The target was the probable DNA replication complex GINS protein PSF2 from Brugia malayi: MTPEQCEFIAGNEWIQINPQFNLDELHLICGDIGPFEAGMPIWVPLWIAVTLRKRRKCTIIPPQWLCVEELKKLVIAESGTNAFGQVPRFYLEIAHMFVQYAKEDLPDSDMIRVYVQDLWDKRSAKLNNSSTKFLGQVESCHARMDNITLMEVAYIKRSLITASREIEALNKSFHELSSQNSSDQRYVIA

The starting design was a 76-residue minibinder: SDEERRKALEFARKAKAKGAEMLAEADAETPGFSKKELIALLIMMLSERLEKAAKNGNEEAARELIKEIRSFLAKQ

Backbone model:
């Protein structure tokens, strides 16, 4: 699972919009959307919400958790424990969508961006500390990893792969330096 | 497979172009935002999502997106 695949999957999440048009119901394979009534909130997939917002045919209604007060509570709770708190499954992807496509629909968007980044940084630090004990572990983890989002797993997995390549490169350099010390030819076998 | 990915990308390009044609037709036919306009925009966005799924090697998602696009095209 890559960060790009996580963004793609987040597009299937449902979000409320306030349409600025009237249209009858549309039947999608993933579910029905509509009918659309101007000024009446309706649930649609995120990729549809973005499509309509780009054409200024709706406003997107922020989820209840996407505000300064709720995010501050999440950051405080995350800071007060070594365990992973409960967070919205696609909190980063949804926040980025609002900043990129629907900034006008998000009050205090600058402060929200700061708190989302702070939440991400704190959780990433916890993940890095936990992952140093489990180098090479499979992506699916035991039950205490239940609160970690797909995006967080995707980024730590990418980071671990990069670090493994750097360690391998350093080992090759150390091996070359050790061969120059001709009195002892013992090598660390990789 | 590489052949399936290539076919999916070609389908996505053709579907996106068809969506753009439908959008231009809808703009000429009806004042205001119409069902034809919405369907055209959804086809274009589904085609972009199909391109991403195909490039990422997500064959199952690509198949589902092709089904969705065909469903919209058949209704029009």
């Amino acid at each position: 699972m890559t960060p790009e695949q996580c963004e793609f999957i987040a597009g299937n999440e449902w979000i409320q919009i306030n349409p600025q048009f009237n249209l009858d119901e549309l039947h999608l394979i993933c579910g029905d959307i509509g009918p659309f009534e101007a000024g009446m909130p309706i649930w649609v997939p995120l990729w549809i919400a973005v499509t309509l917002r780009k054409r200024r045919k709706c406003t997107i209604i922020p989820p209840q958790w996407l505000c300064v007060e709720e995010l501050k509570k999440l950051v405080i709770a995350e800071s007060g424990t070594n365990a992973f708190g409960q967070v919205p499954r696609f909190y980063l992807e949804i926040a980025h969508m609002f900043v990129q496509y629907a900034k006008e629909d998000l009050p205090d968007s600058d402060m929200i961006r700061v708190y989302v980044q702070d939440l991400w940084d704190k959780r990433s630090a916890k993940l890095n500390n936990s992952s140093t004990k489990f180098l090479g572990q499979v992506e699916s983890c035991h039950a205490r990893m239940d609160n970690i989002t797909l995006m967080e797993v995707a980024y730590i997995k990418r980071s671990l792969i990069t670090a493994s390549r750097e360690i391998e490169a350093l080992n090759k350099s150390f091996h070359e330096l050790s061969s120059q010390n001709s009195s002892d030819q013992r090598y660390v076998i990789a | 497979s590489d052949e399936e990915r290539r076919k999916a990308l070609e389908f996505a390009r053709k579907a996106k172009a068809k969506g753009a044609e439908m959008l231009a037709e809808a703009d000429a036919e009806t004042p205001g935002f119409s069902k034809k306009e919405l369907i055209a925009l959804l086809i274009m966005m589904l085609s972009e999502r199909l391109e991403k799924a195909a490039k990422n090697g997500n064959e199952e998602a690509a198949r589902e997106l092709i089904k969705e696009i065909r469903s919209f095209l058949a209704k029009q």

The site combined a helical surface of the target, bearing Phe8, Asn12, Trp47 and Thr51, with a stretch of loop and strand from Phe21 to Cys30 that offered hydrophobic side chains and exposed backbone. The binder met it with helices 2 and 3 and the loop preceding helix 2. Every structure and binding outcome described here was computed rather than measured.

Each variant was made by mutating the working design, the best binder so far, and was compared with it.

## Variant 1: Lys52→Leu and Lys67→Trp

Both mutations replaced peripheral lysines: Lys52 in helix 2 only grazed target Phe8, as Lys67 in helix 3 did target Ile29. Given these changes, the variant was expected to fall short of the working design in binding.

Leu52 and Trp67 settled against those same neighbours, while binder Met45 lost target Thr51. Added hydrophobic contact was evidently not enough, though neither mutation could be blamed individually. Both were dropped.

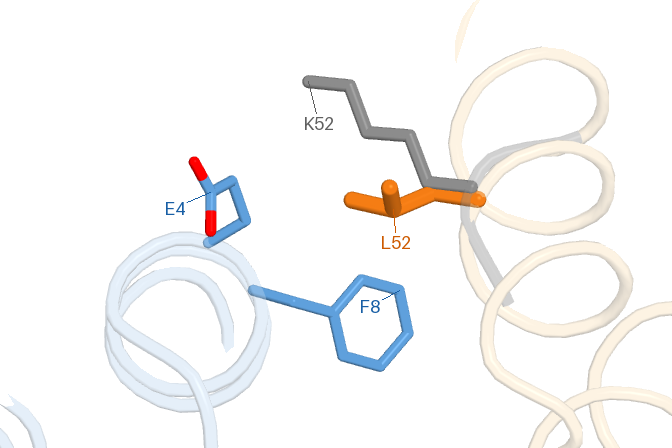
Lys52→Leu beside target Glu4 and Phe8, with the old side chain gray, the new one orange and target residues blue. These views use one predicted model apiece and draw its polar contacts as dashes; a bond that most other predictions lack is treated as absent in the text.

## Variant 2: Lys35→Met and Arg49→Asn

In helix 2, Lys35 lay against target Leu23 and Leu26. Arg49 rested on target Phe8 and Trp47 and hydrogen-bonded to Asn12 and the Phe8 backbone. Against the target, the doubly mutated form was predicted to perform on a par with the working design.

Met35 kept both leucine contacts and added target Asp24, whereas the short Asn49 made no lasting contact. A gain at one position may have offset a loss at the other. The working design stayed unchanged.

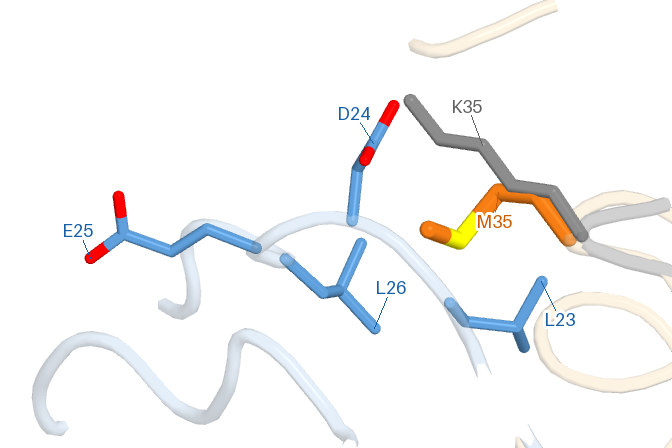
Lys35→Met with target Leu23, Asp24, Glu25 and Leu26.

## Variant 3: Arg49→Trp

Here Arg49, with its mix of packing and hydrogen bonds around target Phe8, was replaced alone. What this did to modelled binding was reduce it sharply.

Trp49 still lay against target Phe8 and Trp47, but the hydrogen bonds vanished, and binder Met45 lost target Trp47 and Thr51. The rigid ring probably could not reproduce arginine's polar interactions and may have crowded its neighbour. Arginine was retained.

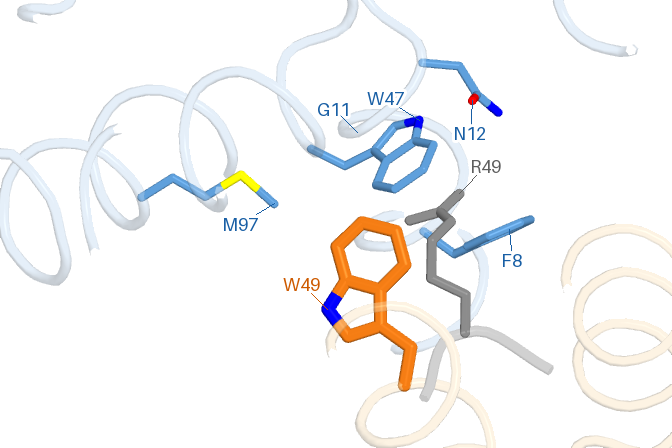
Arg49→Trp among target Phe8, Gly11, Asn12, Trp47 and Met97.

## Variant 4: Leu42→Ile

Leu42, in the middle of helix 2, touched target Trp47 and Ile48. The predicted consequence of moving its side-chain branch was preserved binding.

Ile42 held target Trp47 but not Ile48, and binder Leu38 picked up target Leu52. Similar size and hydrophobicity seemed sufficient in this setting, but the mutation was not carried forward.

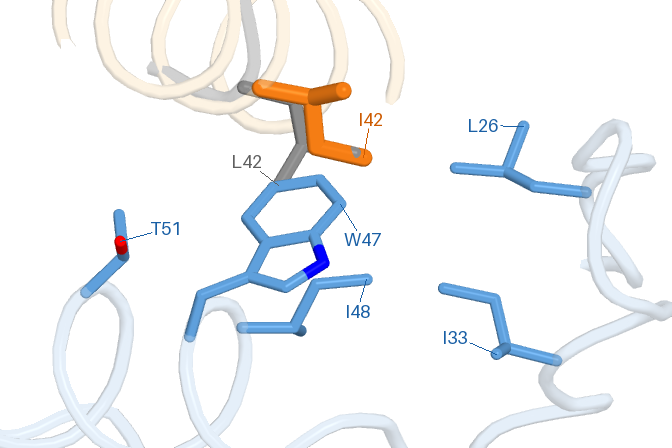
Leu42→Ile surrounded by target Leu26, Ile33, Trp47, Ile48 and Thr51.

## Variant 5: Lys35→Pro and Arg49→Glu

This pair altered Lys35, on target Leu23 and Leu26, and Arg49, on target Phe8, Asn12 and Trp47. Incorporating it was predicted to reduce affinity greatly.

The binder could not be placed reliably, so no contacts explained the result. Proline can distort a helix, and glutamate cannot donate arginine's hydrogen bonds; either might have contributed. Neither was kept.

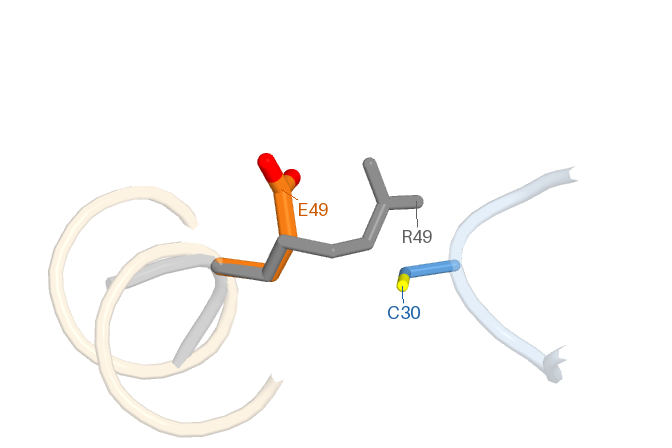
Arg49→Glu with target Cys30, the old binder superimposed on the new pose.

## Variant 6: Phe33→Trp and Asn56→Glu

The binder's loop residue Phe33 nestled among target Phe21, Leu52 and Lys57, while Asn56, ending helix 2, touched target Gln5. With both mutations, the variant was expected to fall far short of the working design in binding.

No trustworthy bound arrangement emerged, and the pair was discarded. Tryptophan may have been too large for the space, but the new charge at position 56 could also have been responsible.

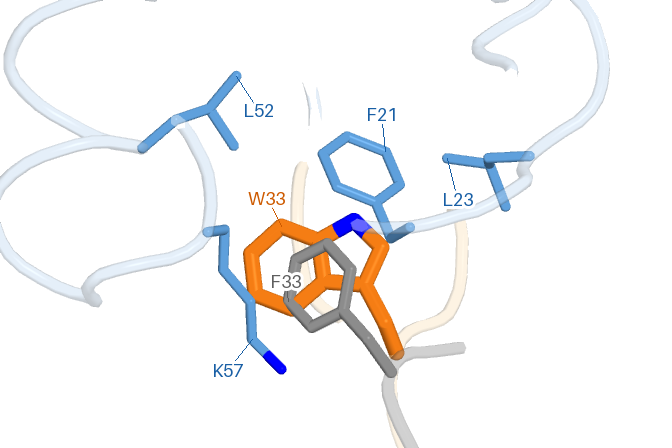
Phe33→Trp with target Phe21, Leu23, Leu52 and Lys57.

## Variant 7: Ala61→Gly and Lys67→Met

In helix 3, Ala61 sat against target Phe8, and Lys67 skimmed target Ile29. Against the target, this form was predicted to perform better than the working design, and it took over that role.

Gly61 and Met67 themselves made only marginal contact. Elsewhere, binder Leu42, Asn56 and Asn58 gained target Thr51, Glu4 and Gln5, respectively, while binder Ala53 lost target Phe8. The helices may have settled a little differently, although the credit could not be assigned to either mutation.

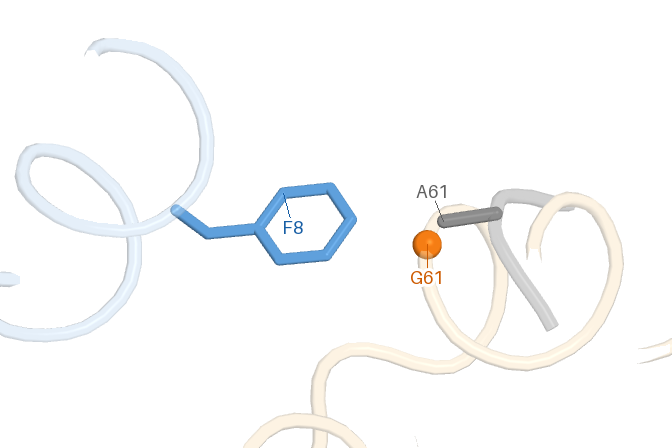
Ala61→Gly next to target Phe8.

## Variant 8: Met45→Glu and Arg49→Lys

Met45 lay across target Trp47, Thr51 and Lys54, one helical turn from Arg49 and its hydrogen bonds to target Phe8 and Asn12. What the mutations did to computed binding was essentially nothing.

Glu45 kept target Trp47 and Thr51 and formed a salt bridge with Lys54. Lys49 retained only target Trp47. The new charge pair perhaps compensated for the missing hydrogen bonds. Neither mutation was adopted.

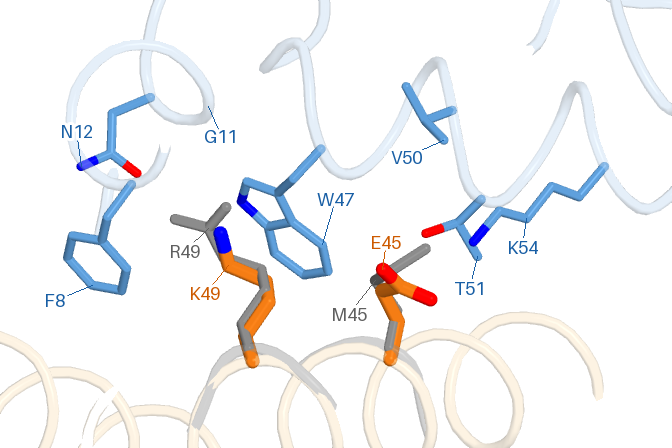
Met45→Glu and Arg49→Lys with target residues including Phe8, Asn12, Trp47, Thr51 and Lys54.

## Variant 9: Leu42→Asn and Arg49→Thr

Leu42 now touched target Trp47, Ile48 and Thr51, while Arg49 spanned target Phe8, Asn12 and Trp47. The predicted consequence of replacing both was severely weakened binding.

The complex was too uncertain for its contacts to be read. Plausibly, a polar amide suited the hydrophobic patch poorly, and threonine lacked arginine's reach. The variant was set aside.

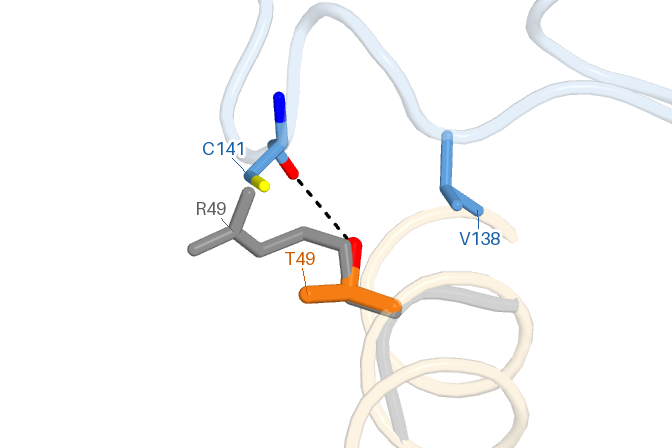
Arg49→Thr with target Val138 and Cys141, the old binder overlaid on the new pose.

## Variant 10: Arg49→Gln and Glu68→Ile

Both original residues hydrogen-bonded to target backbone: Arg49 at Phe8, and Glu68, in helix 3, at Ile29. Incorporating these mutations was expected to lower affinity substantially.

Gln49 found no stable partner, and Ile68 only brushed target Ile29. Binder Lys35, Leu38 and Ile39 also lost hydrophobic contacts. Removing polar anchors from both helices probably outweighed the gains, which included a salt bridge from binder Lys52 to target Glu7. The working design stood.

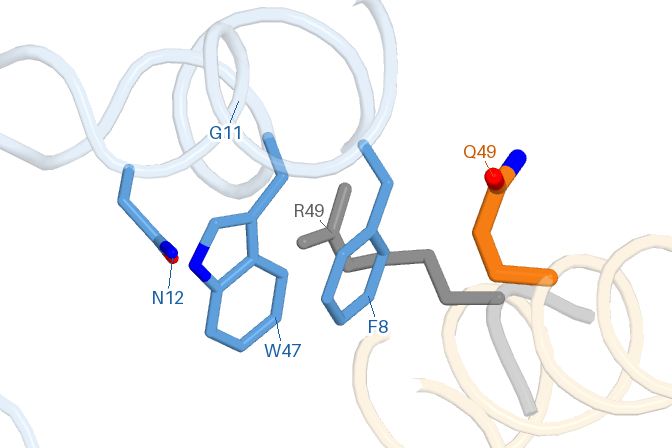
Arg49→Gln near target Phe8, Gly11, Asn12 and Trp47.

## Variant 11: Arg49→Val and Glu68→Ile

The same partners of the target's Phe8 and Ile29 backbone were now both made hydrophobic. Given this pair, the variant was expected to trail the working design in binding by a wide margin.

Val49 did reach target Phe8, and Ile68 leaned on target Ile29, but neither side chain could form hydrogen bonds. Covering backbone groups without satisfying them is generally costly, which may explain why packing was no substitute. Both mutations were left behind.

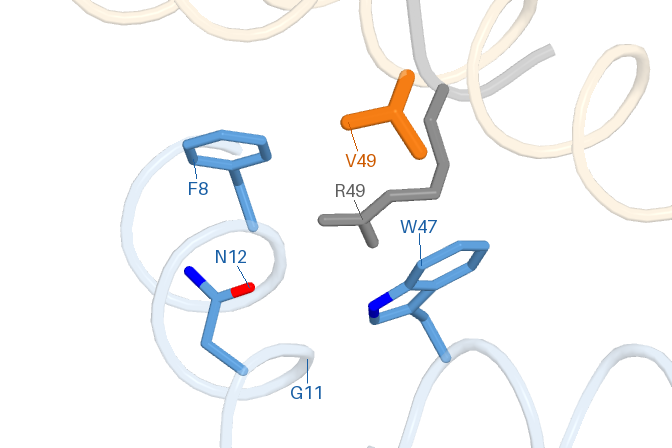
Arg49→Val facing target Phe8, Gly11, Asn12 and Trp47.

## Variant 12: Leu42→Ile and Arg49→Asn

Two previously tried mutations were combined at Leu42 and Arg49, which both touched target Trp47. Against the target, this form was predicted to perform far worse than the working design, and it was not kept.

There was no dependable model of the complex to show why. Ile42 had been tolerated alone and Asn49 alongside Met35, both in the starting design. Perhaps Met35 had masked a cost, or the two changes together loosened the grip around target Trp47.

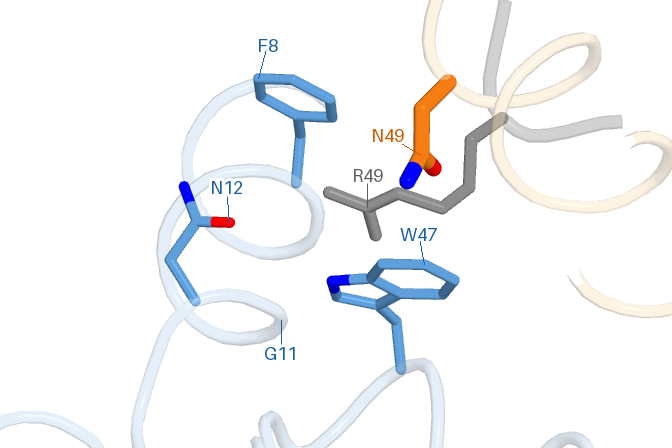
Arg49→Asn with target Phe8, Gly11, Asn12 and Trp47.

## Variant 13: Lys35→Met

Lys35, lying on target Leu23 and Leu26, was now mutated by itself. What this did to predicted binding was improve it slightly, and Met35 entered the working design.

Met35 touched target Leu23 and Asp24, and binder Phe33 also reached Leu23. An uncharged, flexible chain probably suited this leucine-rich patch better. The result was consistent with the compensation suggested for variant 2.

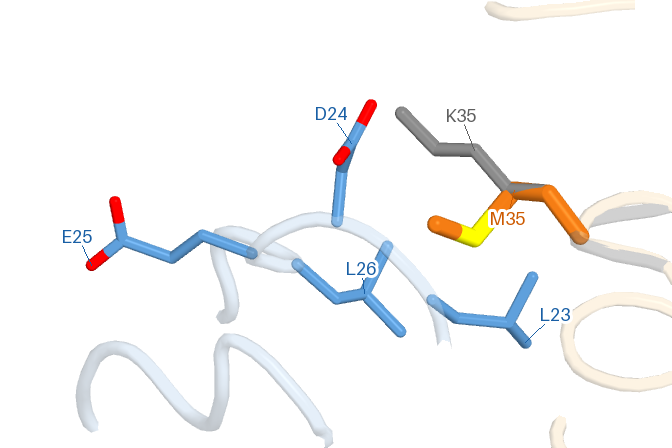
Lys35→Met alongside target Leu23, Asp24, Glu25 and Leu26.

## Variant 14: Met22→Ala

Met22 sat in helix 1 and had no persistent contact with the target. The computed consequence of shortening it was preserved binding.

Ala22 likewise stayed clear of the target, which probably explained the indifference, although binder Lys75 gained target Leu26. Methionine remained in the working design.

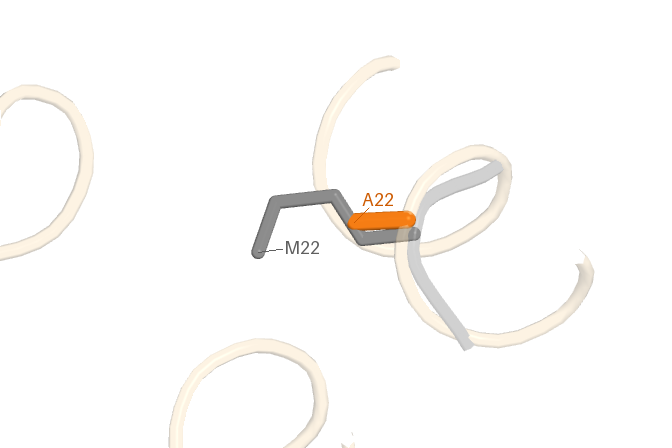
Met22→Ala, with no target residue near enough to be drawn.

## Variant 15: Ser71→Asn and Phe72→Leu

In helix 3, Ser71 had no regular partner on the target, while Phe72 covered target Leu26 and Leu28. Incorporating both mutations was predicted to boost affinity slightly, and both were carried forward.

Asn71 hydrogen-bonded to the backbone of target His27 and touched Ile29, while Leu72 kept both leucine contacts. Binder Glu68 added a hydrogen bond to the backbone of target Cys30. Fuller pairing with this exposed backbone was a plausible cause, but neither mutation was tested alone.

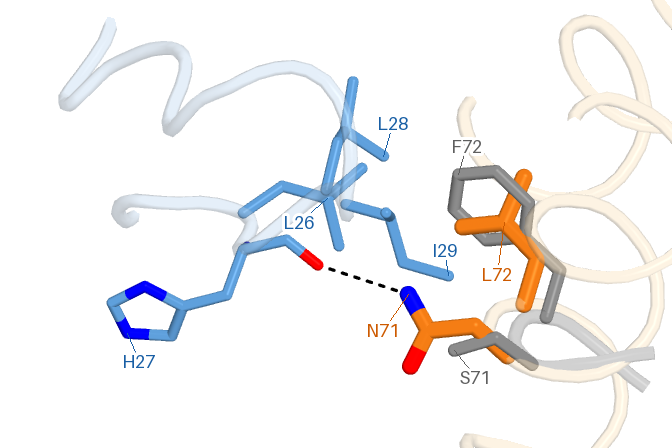
Ser71→Asn and Phe72→Leu along target Leu26, His27, Leu28 and Ile29.

## The best design and what the target favored

Variant 15 was the best overall: SDEERRKALEFARKAKAKGAEMLAEADAETPGFSMKELIALLIMMLSERLEKAAKNGNEEGARELIMEIRNLLAKQ

It carried Lys35→Met, Ala61→Gly, Lys67→Met, Ser71→Asn and Phe72→Leu. Its interface was modelled with confidence, and its predicted binding was far better than that of the starting design.

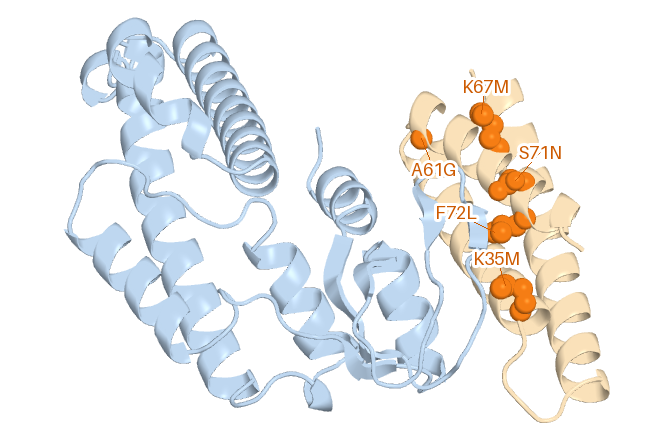
The whole final complex, with the target pale blue, the binder pale orange and side chains that differ from the start as orange spheres.

The predictions favored a hydrophobic face with polar anchors. Binder Phe33, Met35, Leu38, Ile39 and Leu72 covered the target's Phe21, Leu23, Leu26 and Leu28, while binder Leu42, Met45 and Leu46 gathered around target Trp47. Methionine was slightly preferred to lysine at position 35. Position 42 accepted isoleucine as a lone change, and position 45 accepted a salt-bridging glutamate alongside Lys49. Gly61 and Met67 were favored as a pair.

For the anchors, the predictions favored side chains able to hydrogen-bond to target backbone: binder Arg49 to Phe8, Glu68 to Ile29 and Cys30, and Asn71, introduced with Leu72, to His27. Arginine offered length, aromatic packing and hydrogen bonds together, and its replacement was tolerated only alongside a possibly compensating mutation.

The predictions argued against tryptophan at binder position 49 and against giving up the hydrogen bonds at 49 and 68 together. Binder Trp33, Pro35, Asn42, Leu52, Glu56 and Trp67 also looked best avoided, though each was seen only as half of an unfavorable pair.